# Editing a minibinder against a PIN domain-containing protein

Target sequence: MNIIVDTNVLLSALIKDSITRKIIMNSNWKFYYPEISFHEIRKYKELVKKKAKLNEEEYTKLISTLLKNIRLVSKEQIIEHLEEAKKIFLEIDPDDVAFIATSLSIKDSIIWTNDKGYEKQDKIIFIKTEKILKIFEIID

Starting binder sequence: SVTENELRVYQAVFYLQDPSPEMIALYKEIKDKGKLYDLVEFVQKNRPEQGYFTLESLKEFLESQ

Predicted complex (target, then binder):
């Protein structure tokens, strides 16, 4: 499966050694994250460190370990899809444009998100943590 | 060999580390010489469990050149 991880799912995996982290680390699926969305990860760095009780070095090691299992999608790969993403995007969240453009650039991809706004559209395939866990338990 | 995605991960983590001015200067020197893939390979060989750049690894790489 080609799985695009949204920012909140990735932040959840950084904060807690939870089922989200285990799925990213242990599945044979291909995980993707858009490079242009890294400013969101940086924005929440100190919040993550506080909630996870990590110092700078522990945070750096954790994010490095998680990102080894994630394929970073370049700006160049998604840029031609940004205008289509904006046009077919229901008015949910402008920050979602990058993830939608990433999905358009990757054949047979699914966006892993718990954002209820994705329920308001039918053009982009998405999956919530509850359902992806059930699939992971069957395959594992 | 070092893949493009491996380099992108190292670069992303470097951005997230809040690197010191000295780290930035050494990183830029290595980047301007076109040696970022060699730097990643160096870290993977000499510090395999680390997975990111440090001031020490940047200095050691430049000294090895």
């Amino acid at each position: 499966m080609n799985i695009i991880v949204d920012t909140n799912v990735l932040l959840s995996a950084l904060i807690k050694d939870s089922i989200t982290r285990k799925i990213i680390m242990n599945s044979n699926w291909k995980f993707y994250y858009p490079e242009i969305s890294f400013h969101e990860i940086r924005k929440y760095k100190e919040l993550v460190k506080k909630k996870a009780k990590l110092n700078e070095e522990e945070y750096t090691k954790l994010i490095s370990t998680l990102l080894k299992n994630i394929r970073l999608v370049s700006k160049e790969q998604i840029i031609e899809h940004l205008e289509e993403a904006k046009k077919i995007f229901l008015e949910i969240d402008p920050d979602d444009v990058a993830f939608i453009a990433t999905s358009l650039s990757i054949k047979d991809s699914i966006i892993w998100t718990n954002d209820k706004g994705y329920e308001k559209q039918d053009k982009i395939i998405f999956i919530k943590t509850e359902k992806i866990l059930k699939i992971f338990e069957i395959i594992d | 060999s070092v893949t493009e995605n491996e380099l992108r991960v190292y670069q992303a983590v470097f951005y997230l580390q809040d690197p010191s001015p000295e780290m930035i200067a050494l990183y830029k020197e290595i980047k301007d010489k076109g040696k970022l893939y060699d730097l990643v390979e160096f870290v993977q060989k000499n510090r395999p469990e680390q997975g990111y750049f440090t001031l020490e690894s940047l200095k050691e790489f430049l000294e090895s050149q």

The site on this PIN domain-containing protein is mostly helical, with a strand at one edge. The target's Phe38, Ile41, Ile63, Leu67 and Leu72 form a nonpolar patch, bordered by charged Glu35, Arg42, Lys45 and Lys61. The 65-residue binder meets it with its first helix and with loop residues. All structures and binding effects here come from computed models of the complex, not from measurements.

## Design 1: Asn5 to Gln

Q: What comes of lengthening binder Asn5 to Gln?

A: The edit is expected to enhance affinity. Asn5, in the first helix, hydrogen-bonds to the target backbone at Ile70 and Leu72 and rests against Arg71. Gln keeps the Leu72 and Arg71 contacts but gives up the Ile70 bond, and binder Tyr15 loses its backbone bond to target Arg42. These contacts do not explain the gain. This design becomes the current lead.

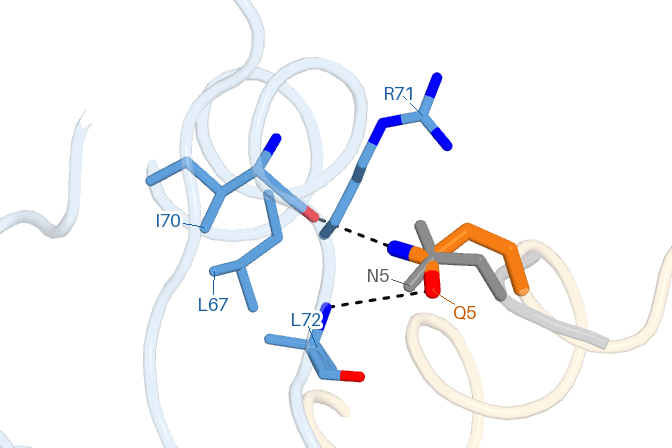
Asn5 to Gln near target Ile70, Arg71 and Leu72, with the old side chain gray, the new one orange and target residues blue. The close-ups each come from a single predicted structure, whose polar contacts are dashed; the text follows the consensus of the predictions, so the two can differ.

## Design 2: Val9 to Arg, Ala12 to Glu

Q: What if the first helix gains charges through Val9 to Arg and Ala12 to Glu?

A: Reduced affinity is expected. Arg9 keeps valine's contact with target Leu67 and adds a bond to its backbone, while Glu12 stays on target Phe38 and reaches Leu72. However, binder Arg8 loses its salt bridge, and binder Gln5 and Leu16 lose hydrogen bonds. Charges may sit poorly on this nonpolar patch. Neither edit is kept.

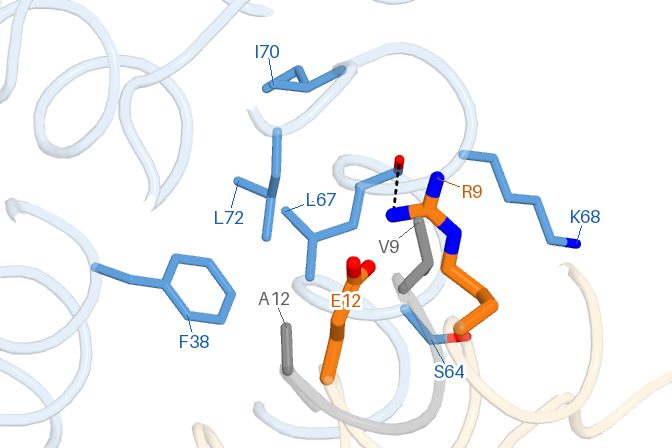
Val9 to Arg and Ala12 to Glu near target Phe38, Leu67 and Leu72.

## Design 3: Arg8 to Gln

Q: How does the binder fare with Arg8 to Gln alone?

A: This is expected to reduce affinity. Arg8, in the first helix, forms a salt bridge with target Glu35, whereas neutral Gln leans on target Leu72. That packing apparently does not repay the lost charge pair here, and the current lead stands.

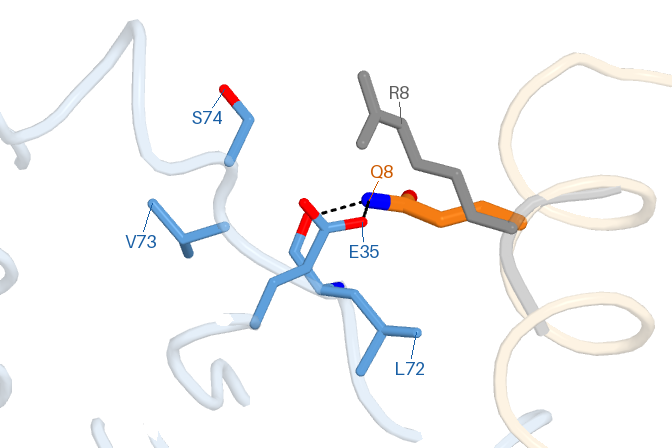
Arg8 to Gln beside target Glu35, Leu72 and Ser74.

## Design 4: Ala12 to Asp

Q: What follows from changing binder Ala12 to Asp?

A: Affinity is expected to fall sharply. Ala12 lies against target Phe38, and with Asp the binder has no reliably predicted position. Burying a carboxylate beside an aromatic ring is probably costly, in keeping with the result for Glu in design 2. Ala stays.

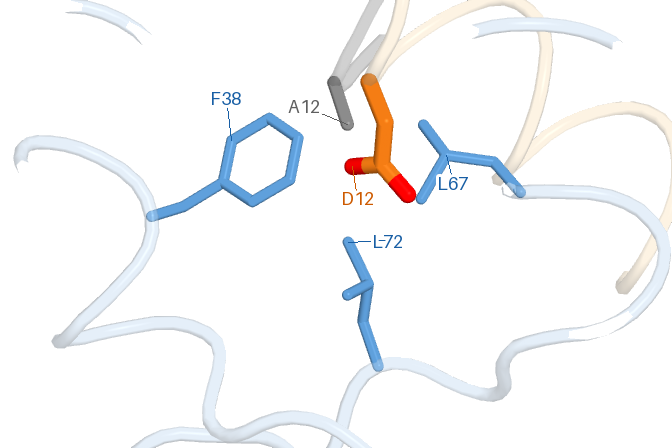
Ala12 to Asp beside target Phe38, Leu67 and Leu72.

## Design 5: Tyr15 to Trp, Asp18 to Trp, Glu49 to Tyr

Q: What do the aromatic edits Tyr15 to Trp, Asp18 to Trp and Glu49 to Tyr do?

A: They are expected to reduce affinity greatly. In the current lead, Tyr15 hydrogen-bonds to target Arg42, Asp18 pairs with target Arg42 and Lys45, and the Glu49 backbone bonds to target Lys61. The edited complex is too uncertain to read. Added bulk or lost charge could be responsible, and all three edits are dropped.

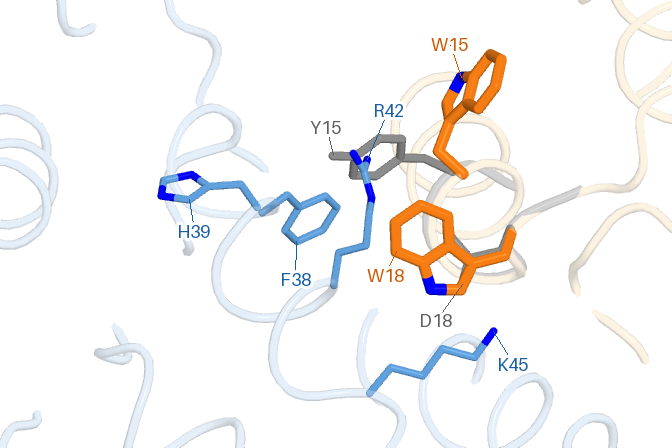
Tyr15 to Trp and Asp18 to Trp near target Phe38, His39, Arg42 and Lys45.

## Design 6: Arg8 to Gln, Tyr15 to Glu, Gln17 to Leu

Q: How do Arg8 to Gln, Tyr15 to Glu and Gln17 to Leu act together?

A: A large reduction in affinity is expected. The original helix residues touch target Glu35, Arg42 and Thr60 respectively, and their replacements yield no dependable binding arrangement. Gln8 is unfavorable alone, but the share of the other edits is unknown. The current lead is unchanged.

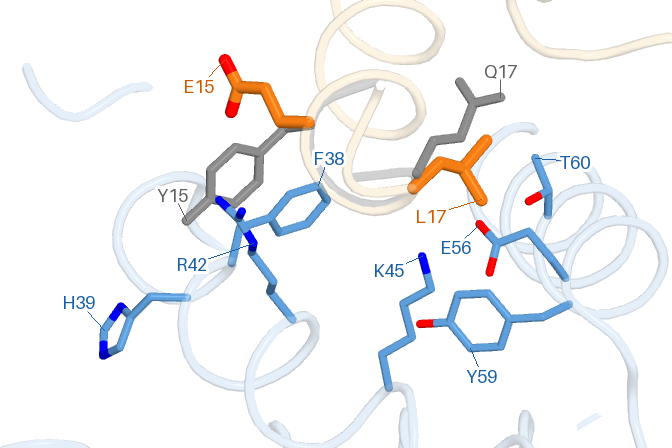
Tyr15 to Glu and Gln17 to Leu, overlaid on the earlier design's pose, near target Arg42, Lys45 and Thr60.

## Design 7: Arg8 to Asn, Glu49 to Asp

Q: What happens with the shortening edits Arg8 to Asn and Glu49 to Asp?

A: The pair is expected to enhance affinity greatly. Asn8 gives up the salt bridge and only grazes target Glu35 and Leu72, while Asp49 preserves the loop's backbone bond to target Lys61. Binder Val13 gains packing against target Ile63, as does binder Tyr15 against target Phe38 and His39. Polar links from binder Gln5 to target Leu72, and from binder Leu16 and Asp18 to target Lys45, disappear.

The helix may settle more snugly on the nonpolar patch, though neither edit can be credited alone. Both enter the current lead.

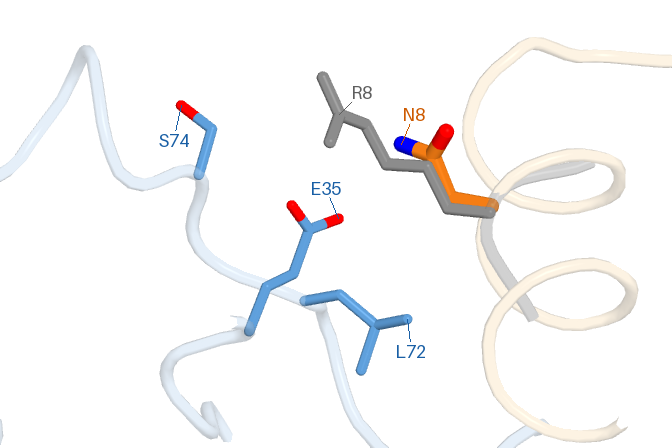
Arg8 to Asn beside target Glu35, Leu72 and Ser74.

## Design 8: Gln5 to Asp, Asn8 to Met, Ala12 to Leu

Q: Where do Gln5 to Asp, Asn8 to Met and Ala12 to Leu take the binder?

A: Its expected affinity drops steeply. Gln5 and Asn8 make only glancing contacts beforehand, while Ala12 sits against target Phe38. Afterward, the binder cannot be placed with confidence. Leu may be too large for alanine's space, but that edit is not isolated. None is retained.

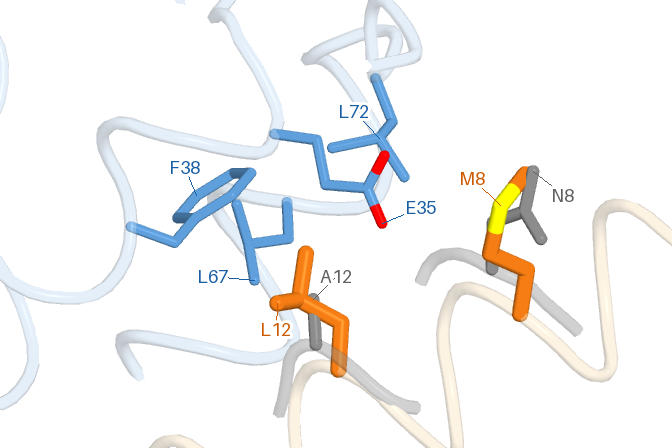
Asn8 to Met and Ala12 to Leu near target Glu35, Phe38 and Leu72.

## Design 9: Leu16 to Tyr

Q: What is the effect of Leu16 to Tyr, late in the first helix?

A: It is expected to reduce affinity severely. Leu16 nestles among target Phe38, Ile41, Arg42 and Ile63, and Tyr leaves no trustworthy model of the complex. Its longer, hydroxyl-tipped ring probably does not fit this pocket, so Leu remains.

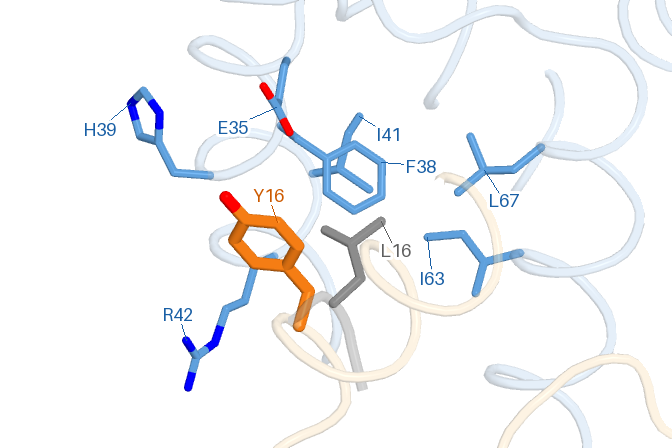
Leu16 to Tyr among target Phe38, Ile41, Arg42 and Ile63.

## Design 10: Gln5 to Phe, Val13 to Ala, Asp18 to Arg

Q: What results from Gln5 to Phe, Val13 to Ala and Asp18 to Arg?

A: Much lower affinity is expected. In the current lead, Gln5 brushes target Ile70 and Arg71, Val13 meets target Ile63 and Ser64, and Asp18 lies near target Arg42 and Lys45. The new contacts cannot be assigned reliably. Ala may remove useful packing, and Arg may repel the target's positive charges. The edits are discarded.

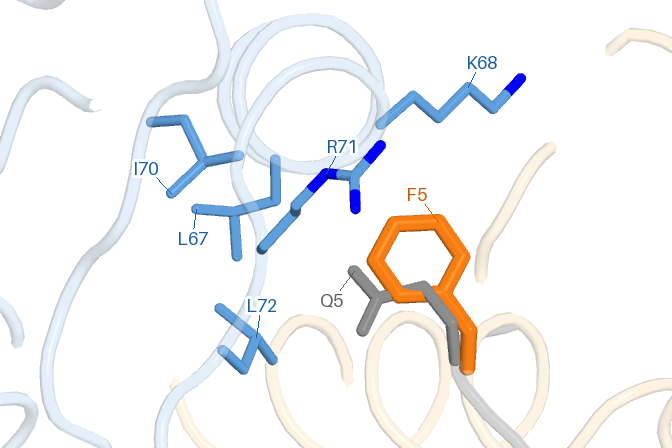
Gln5 to Phe, overlaid on the earlier design's pose, near target Ile70, Arg71 and Leu72.

## Design 11: Thr3 to Ser, Asn8 to Arg, Phe14 to Tyr

Q: How does the binder respond to Thr3 to Ser, Asn8 to Arg and Phe14 to Tyr?

A: Together they are expected to enhance affinity. Unlike the loosely touching Asn, Arg8 lies against target Glu35 and Leu72 and restores the Glu35 salt bridge. Binder Gln5 and Val9 regain contact with target Leu72, and the binder's Leu16 backbone again bonds to target Lys45. Binder positions 3 and 14 have no lasting target contact before or after. Arg8 is a plausible contributor, but is not tested separately. All three edits join the current lead.

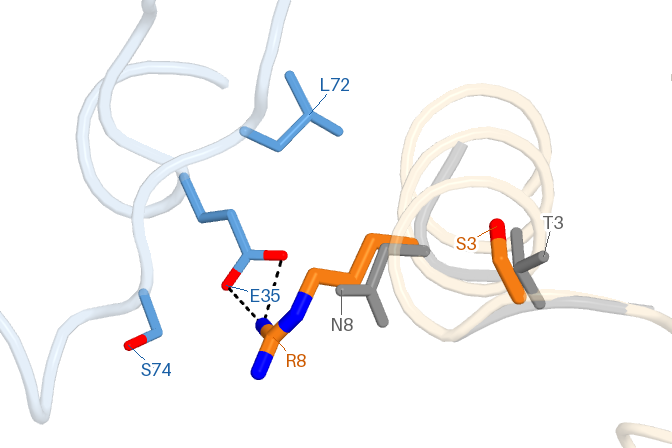
Asn8 to Arg and Thr3 to Ser, with target Glu35, Leu72 and Ser74.

## Design 12: Arg8 to Gln, Gly51 to Asn

Q: What if Arg8 to Gln is paired with the loop edit Gly51 to Asn?

A: A steep loss of affinity is expected. Gln8 forfeits the salt bridge and only skims target Glu35 and Leu72. Asn51 trades glycine's backbone bond to target Ser64 for contact with target Lys68. Binder Gln5 and Val9 lose their links to target Leu72, and binder Asp49 its bond to target Lys61. Both helix and loop seem disturbed, and the current lead holds.

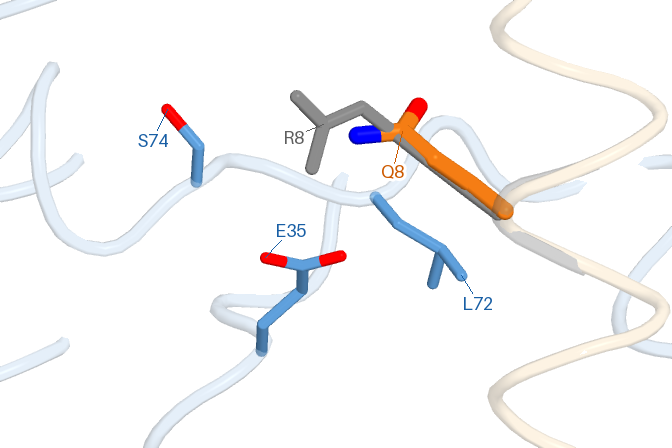
Arg8 to Gln near target Glu35, Leu72 and Ser74.

## Design 13: Val9 to Asn, Tyr15 to Glu, Gln17 to Arg

Q: How do the polar edits Val9 to Asn, Tyr15 to Glu and Gln17 to Arg fare?

A: They are expected to reduce affinity substantially. Asn9 bonds to the backbone of target Leu67, and Glu15 and Arg17 form salt bridges with target Arg42 and Glu57 respectively. Yet valine's packing against target Leu72 and tyrosine's against target Phe38 and His39 are gone. Binder Asp18 also loses its bridge to target Arg42, and binder Gln5 and Gln50 lose hydrogen bonds. The new polar contacts apparently cannot compensate, and no edit is kept.

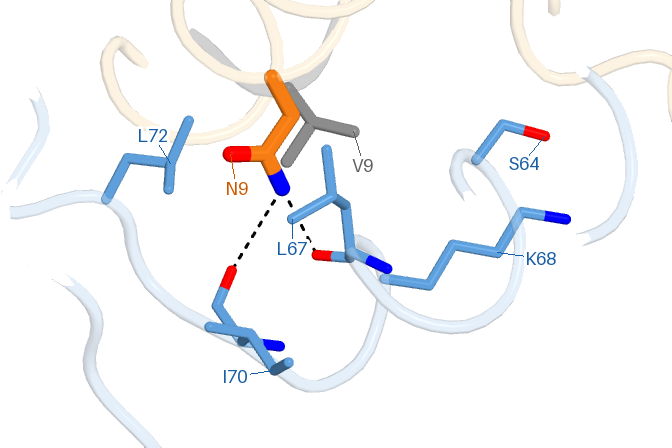
Val9 to Asn near target Leu67, Ile70 and Leu72.

## Design 14: Leu16 to Val

Q: What does trimming binder Leu16 to Val do?

A: Expected affinity is greatly reduced. Val still touches target Phe38, Arg42 and Ile63 and keeps the backbone bond to Lys45, but no longer reaches Ile41. Binder Val9 loses target Leu72, and binder Asp18 comes near the like-charged target Glu46. Taken with the Tyr result, this suggests a pocket closely matched to leucine, which stays.

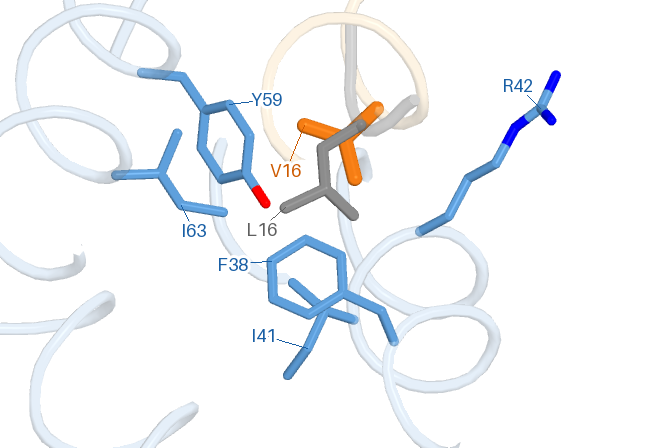
Leu16 to Val among target Phe38, Ile41, Arg42 and Ile63.

## Design 15: Asp18 to Ile, Gln50 to Asn

Q: What comes of the loop edits Asp18 to Ile and Gln50 to Asn?

A: These are expected to reduce affinity sharply. Asp18 pairs with target Arg42 and Lys45, and the Gln50 backbone bonds to target Lys61. No convincing placement emerges after the edits. Losing the acid beside a basic patch is a reasonable but unproven cause. The current lead remains.

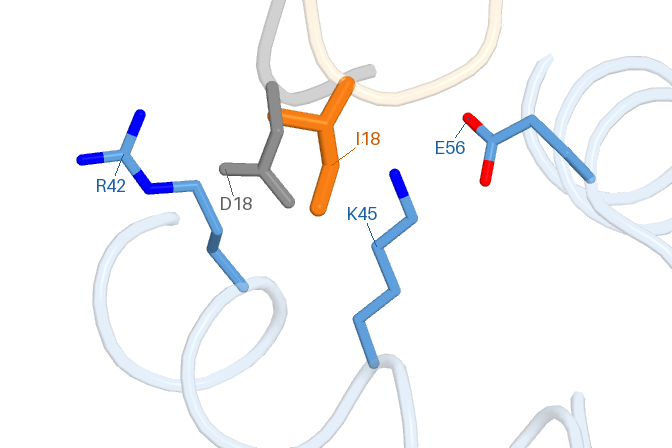
Asp18 to Ile, overlaid on the earlier design's pose, near target Arg42, Lys45 and Glu56.

## Design 16: Gln5 to Asn, Ser57 to Thr, Ser64 to Glu

Q: What follows from the binder edits Gln5 to Asn, Ser57 to Thr and Ser64 to Glu?

A: A large drop in affinity is expected. Asn5 keeps the bond to the target's Leu72 backbone and adds contact with Arg71. Binder positions 57 and 64, in the fourth helix, make no consistent target contact in either form. Binder Tyr15 loses target His39, and binder Gln17 its backbone bond to target Lys45. The direction agrees with design 1, but the contacts hardly explain the size. These edits are left behind.

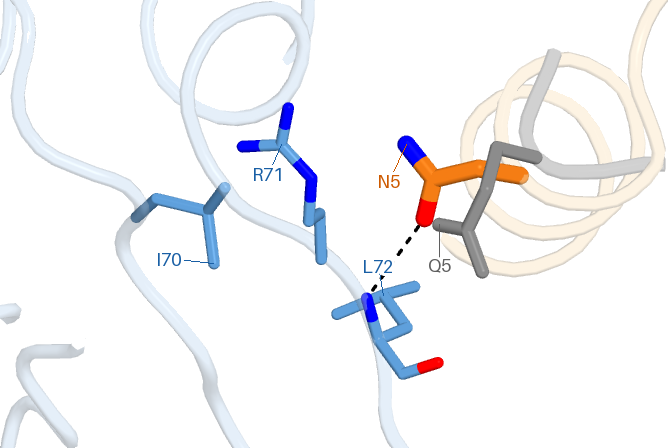
Gln5 to Asn beside target Ile70, Arg71 and Leu72.

## The resulting binder

Design 11 is the best overall, with much higher predicted affinity than the start. It carries Thr3 to Ser, Asn5 to Gln, Phe14 to Tyr and Glu49 to Asp.

Final sequence: SVSEQELRVYQAVYYLQDPSPEMIALYKEIKDKGKLYDLVEFVQKNRPDQGYFTLESLKEFLESQ

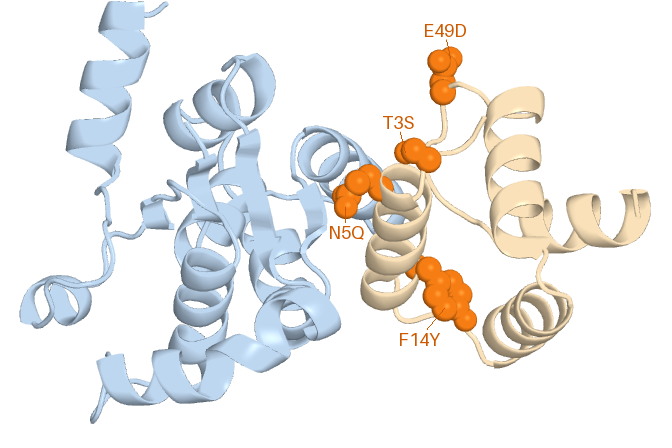
The final complex, with the target pale blue, the binder pale orange and side chains that differ from the start as orange spheres.

## What this target wants

The predictions favor a helix fitted closely to the nonpolar patch. Binder Leu16 fills the pocket containing target Ile41, and small Ala12 faces target Phe38. Binder Val9 covers target Leu67 and Leu72, while aromatic Tyr15 lies across target Phe38, His39 and Arg42.

At the edges, they favor binder Gln5 over Asn along the target strand, and acidic Asp18 facing target Arg42 and Lys45. Binder Arg8, opposite target Glu35, is preferred to Gln, although design 7 suggests its salt bridge is dispensable. The binder's Asp49, Gln50 and Gly51 offer backbone bonds to target Lys61 or Ser64, with binder Tyr52 packed alongside.

The predictions disfavor an acid at binder position 12 and either Tyr or Val at 16. Combined edits also argue, less directly, against removing the acid at 18 or trading nonpolar packing for new salt bridges.